# A nanobody against a plant APC4 WD40 protein

The starting design is a nanobody whose three CDR loops all rest on the target, an anaphase-promoting complex subunit 4 WD40 domain-containing protein from rosids. The target sequence may cover just one domain.

Target: MIVPKMSPPKAGHGWDVESVDWHPTKALLVSGGKDSLIKLWDAKSGRELCSIHGHKNVVLCVKWNQNGNWVLTASKDQIIKLYDIRAMKELQSFRGHQKDVTC

Starting nanobody: QVKLQESGGGLVQPGGSLRLSCASSVPITRFLRMGWYRQAPGKQRELVAGILISGLTDYADSVKGRFTISRDDAKNTVFLQMNSLTTEDTAVYYCNARTGFYSSDPSYWGQGTQVTVSS

Numbering runs sequentially along each chain, not by an antibody scheme. CDR1 lies over target strand residues L49, C50 and M88, and hydrogen-bonds to target R47 and R86. CDR2 meets target L28 and L49 and the loop bearing I85 and R86. CDR3 covers target I52, Y83, M88 and K89 and reaches H53.

All structures and binding effects described here are computed, not measured. Each design is built from, and compared with, the incumbent, the best design so far.

## CDR2 and the CDR3 tip

The first design combines L52T and Y102F. L52 in CDR2 rests on target I85, while Y102 in CDR3 lies against target I52 and hydrogen-bonds to the backbone of target H53. Predicted affinity falls sharply, and no reliable pose emerges. A shortened leucine or a missing hydroxyl could be responsible.

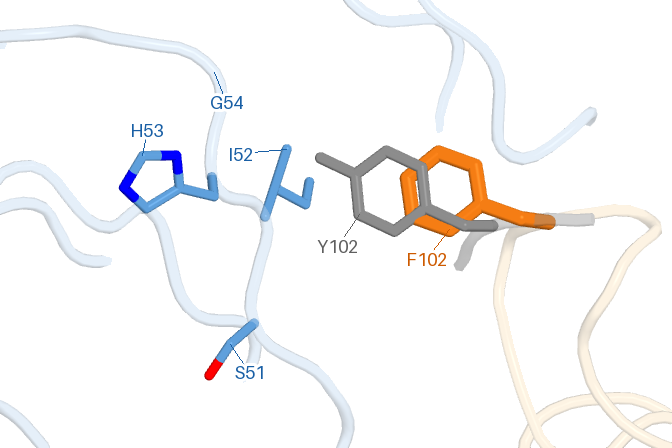
Y102F beside target I52 and H53, with the old side chain gray, the new one orange and target residues blue. Throughout, dashed lines are the polar contacts of just the one model drawn; only those that persist from model to model count as bonds in the text.

Next come D58G and Y102N, replacing the CDR2 aspartate that lies against target R86 and the same tyrosine. Computed binding goes down, and the pose is uncertain. Glycine gives up a negative charge beside an arginine, which may contribute.

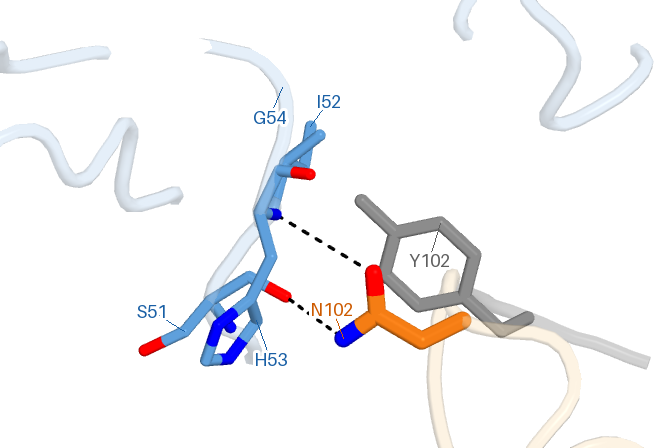
Y102N near target S51, I52 and H53.

I53T alters a CDR2 contact with target L49, and S107A a CDR3 residue with no lasting target contact. The pair is expected to hurt and gives no dependable pose. Threonine plausibly covers the leucine less well, though an indirect effect of S107A remains possible.

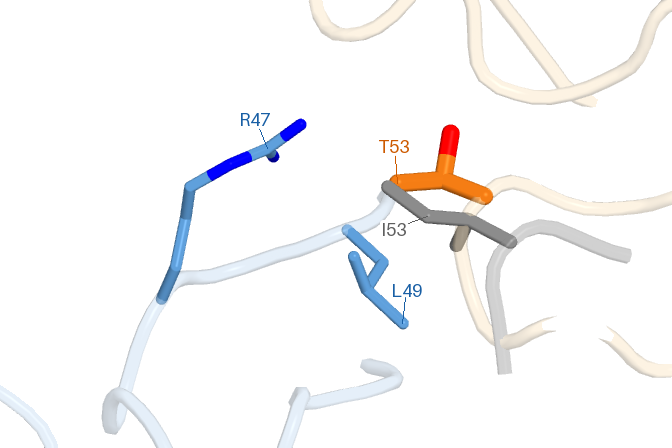
I53T beside target R47 and L49.

## Around target M88

R33W replaces the CDR1 arginine that bonds to the backbone of target R86 and leans on target M88. With it comes G100F, at a CDR3 residue that only grazes that methionine. This design underperforms badly in silico and cannot be placed with confidence. Either ring could crowd the site, and losing glycine may strain the loop.

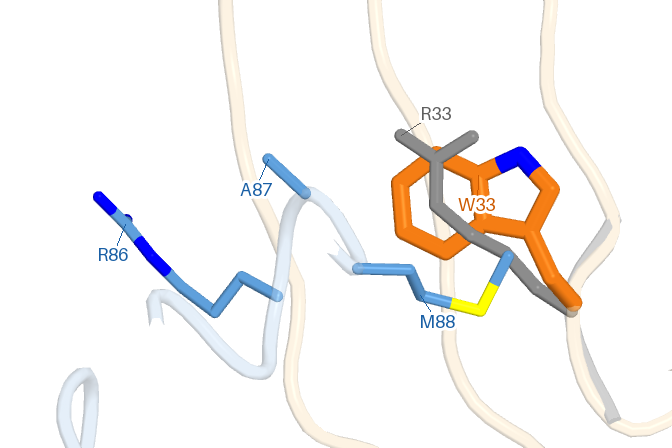
R33W laid onto the earlier pose, with target R86, A87 and M88.

F101L comes alone, at the CDR3 ring that sits among target I52, Y83, M88 and K89. Computed binding drops steeply, leaving no trustworthy pose. Here the loss belongs to one change. Leucine is still hydrophobic, so the patch probably needs a larger, flatter surface.

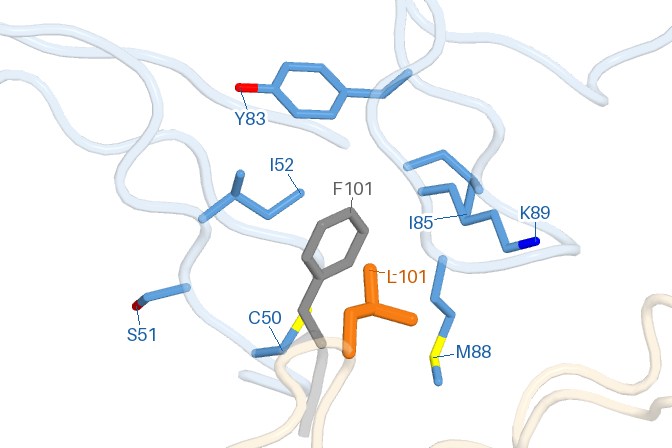
F101L laid onto the earlier pose, among target I52, Y83, M88 and K89.

## CDR1 and CDR3 along the strands

T29S alters a CDR1 residue whose backbone bonds to target R47, and Y102L replaces the tyrosine at target I52 and H53. Together they are predicted to be very harmful, with no settled pose. Serine keeps the same backbone, whereas leucine has no polar tip to offer, so I tentatively suspect Y102L.

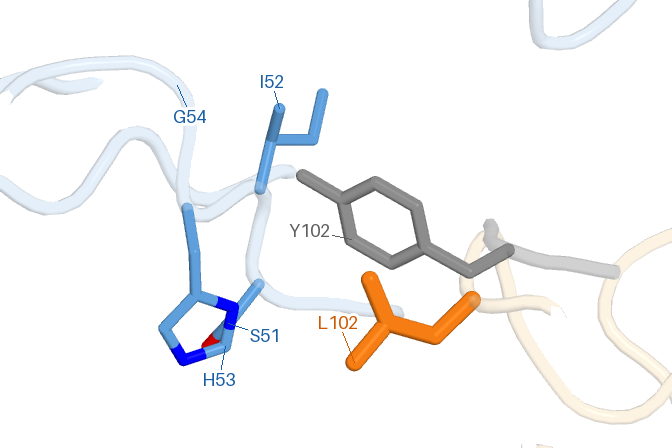
Y102L laid onto the earlier pose, near target I52 and H53.

G100N, at the glycine grazing target M88, joins F101L in the neighboring hydrophobic patch. Predicted affinity falls a long way, and the placement is unreliable. F101L does this alone, so we learn little about the asparagine.

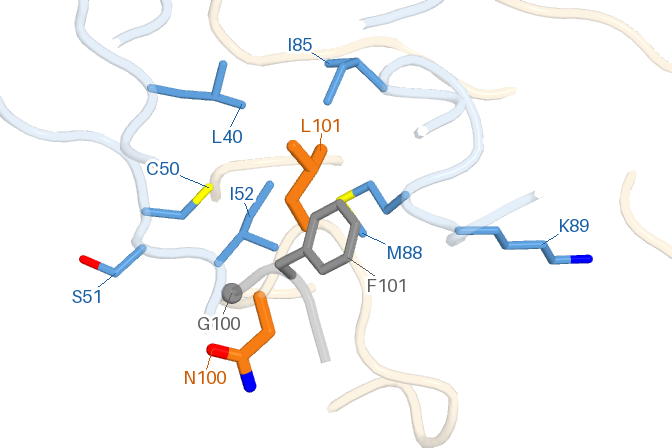
G100N and F101L laid onto the earlier pose, near target C50, I52 and M88.

L32I changes the CDR1 leucine nestled against target L49, C50 and M88, while T99V changes a CDR3 residue without a persistent contact. The combination is expected to hurt greatly and yields no convincing pose. Isoleucine branches closer to the backbone and may fit poorly, or valine may disturb CDR3.

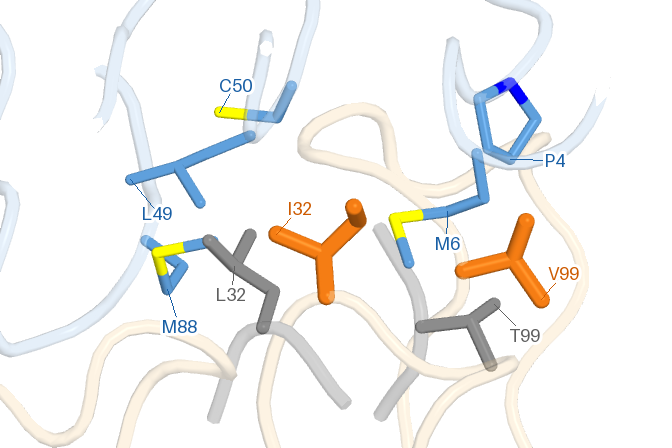
L32I and T99V with target L49, C50 and M88.

## CDR2 and the flanks of the site

L52T and I53T now appear together, at the contacts with target I85 and L49. Computed binding goes far down, and the pose is unresolved. Two small, polar residues probably bury these hydrophobic partners less well.

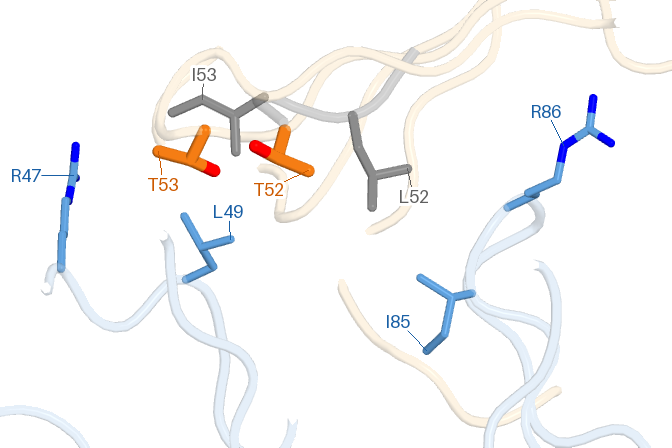
L52T and I53T near target L49, I85 and R86.

L52N and D58A alter the residues lying against target I85 and R86. The design underperforms by a wide margin in silico, without a credible pose. It gives up both a nonpolar contact and a favorable charge, and either could matter.

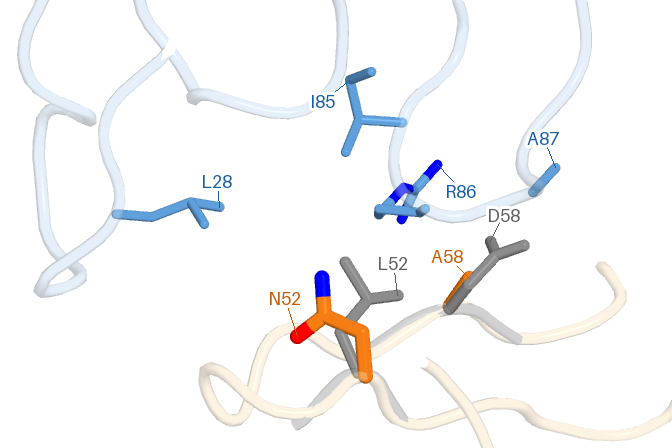
L52N and D58A laid onto the earlier pose, near target I85 and R86.

R30I changes a CDR1 residue that just brushes target R47, and Y102T shortens the side chain at target I52 and H53. Predicted affinity falls heavily, with no firm placement. Threonine may be too short to reach the histidine's backbone, though R30I could share the blame.

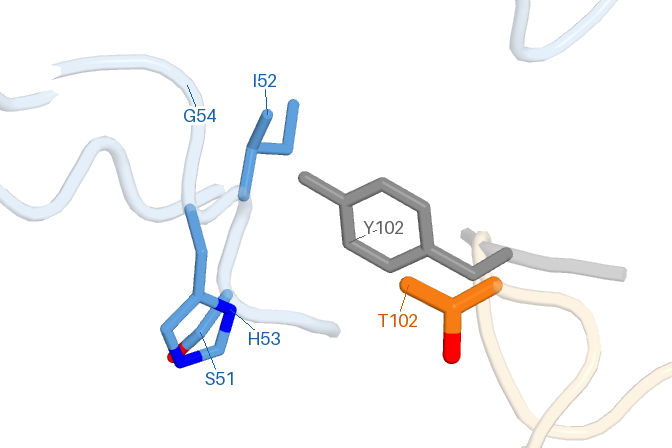
Y102T laid onto the earlier pose, near target I52 and H53.

I53F and S54D replace the CDR2 contacts with target L49 and L28. They are predicted to be harmful, and the pose is doubtful. The ring may fit awkwardly, or the aspartate may be repelled by nearby target D42.

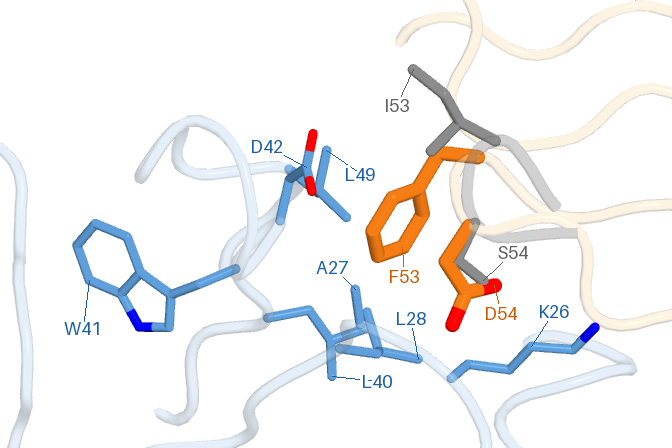
I53F and S54D laid onto the earlier pose, near target L28, D42 and L49.

D58I removes the acid beside target R86, and F101L again removes the ring over target I52 and M88. Computed binding drops severely, and no pose is secure. F101L could account for this, so D58I is hard to judge.

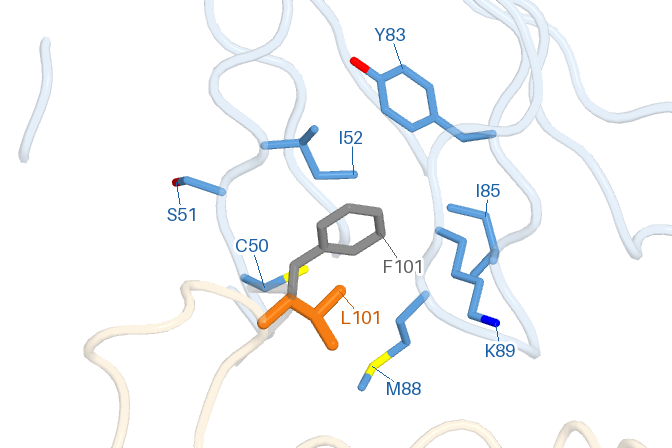
F101L laid onto the earlier pose, with target I52, Y83, I85 and M88.

## The target's R86 and H53 loops

With the starting design still the incumbent, R33K alone changes the arginine that bonds to the backbone of target R86 and touches target M88. Predicted affinity rises sharply, and this design becomes the incumbent. Lysine keeps both interactions, so the contacts do not explain the gain. Perhaps its slimmer tip fits more easily, which would agree with the poor showing of the tryptophan design.

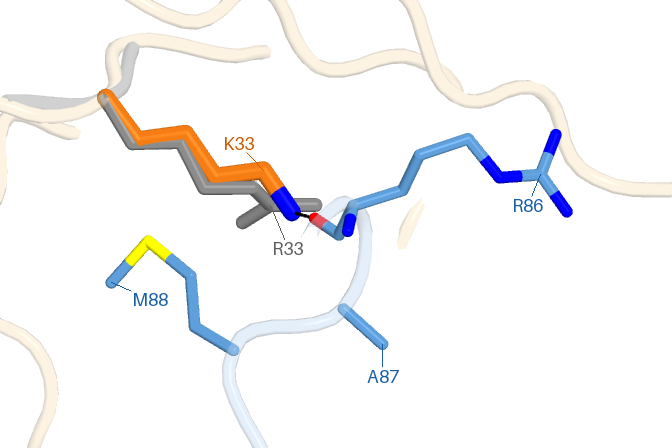
R33K beside target R86, A87 and M88.

On the K33 background, T99S changes a residue now skimming target L49, and Y102E replaces the tyrosine at target I52 and H53. The pair is expected to help, and both are carried forward.

S99 still only skims the leucine. E102 keeps the contact with target I52 and the backbone bond, while adding packing and a further hydrogen bond to target H53. Binder F101 gains target I85, and binder L56 loses target R86. A long side chain with a polar end may be what glutamate shares with tyrosine, and what phenylalanine, asparagine, leucine and threonine lack. Each was tried with another change, however, and only glutamate alongside K33.

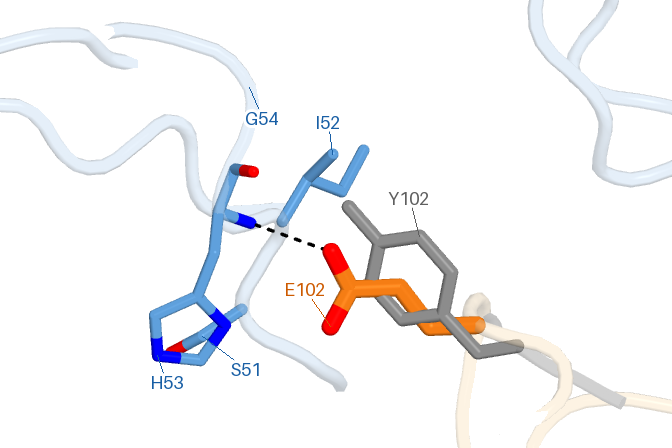
Y102E beside target S51, I52 and H53.

## The hydrophobic patch and its edges

S54I changes the serine on target L28, and F101W enlarges the ring that now touches target C50, I52, Y83, I85, M88 and K89. This design outperforms the incumbent in silico and replaces it.

I54 lies against both L28 and D42 of the target, while W101 keeps the same partners. Binder L32 picks up target L49, and binder L56 trades target H23 for R86. E102 loses target I52 and its extra bond to H53, keeping the backbone bond. More buried nonpolar surface is a plausible reason for the gain, but neither change is isolated.

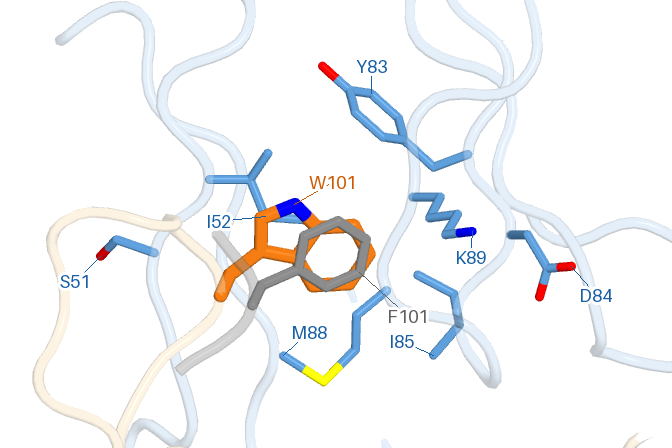
F101W among target I52, Y83, I85, M88 and K89.

L32Y enlarges the leucine on target L49, C50 and M88, while W101F restores phenylalanine in the hydrophobic patch. Computed binding goes down markedly, and neither change is kept. F101 touches the same residues as the tryptophan. Y32 keeps target C50 and M88, exchanges L49 for L40 and bonds to the backbone of target I85. Since phenylalanine served in earlier incumbents, I suspect tyrosine's bulk costs more than its new bond repays, although the reversion may contribute.

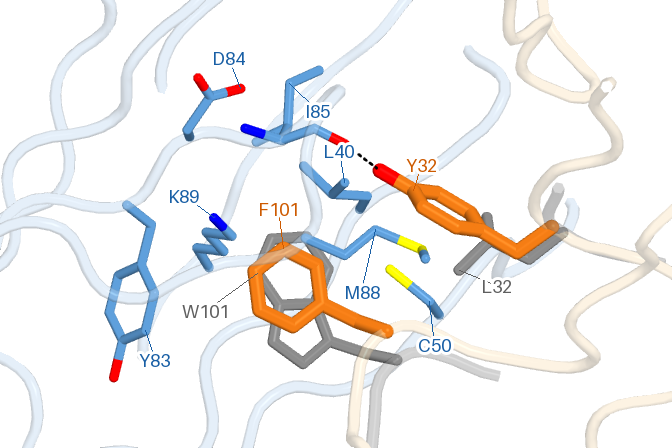
L32Y and W101F near target L40, C50, I85 and M88.

## What this target wants

The best design carries R33K, S54I, T99S, F101W and Y102E. Its predicted affinity is far above that of the start, and its interface is modelled with confidence.

Final nanobody: QVKLQESGGGLVQPGGSLRLSCASSVPITRFLKMGWYRQAPGKQRELVAGILIIGLTDYADSVKGRFTISRDDAKNTVFLQMNSLTTEDTAVYYCNARSGWESSDPSYWGQGTQVTVSS

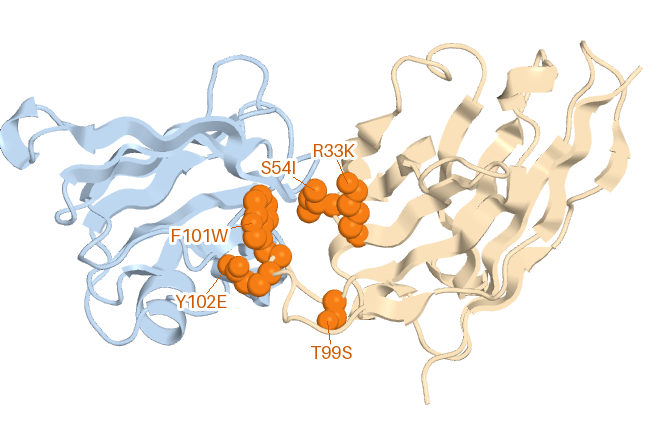
The whole final complex, with the target pale blue, the binder pale orange and the side chains that differ from the start as orange spheres.

The clearest predictions favor lysine at binder position 33, bonding to the backbone of target R86, and an aromatic ring at 101, covering the patch around target I52, Y83 and M88. The best design has tryptophan there.

Paired changes give softer evidence. They favor leucine at binder position 32 against target L49, C50 and M88, isoleucines at 53 and 54 over target L49 and L28, and a long polar residue such as glutamate at 102, reaching the backbone of target H53. They also favor keeping binder L52 and D58, both beside target R86 in the best design.

Above all, the predictions argue against leucine at binder position 101. More tentatively, they discourage bulky rings at 32 and 33, small polar residues at 52 and 53, an acid at 54, and anything other than glycine at 100.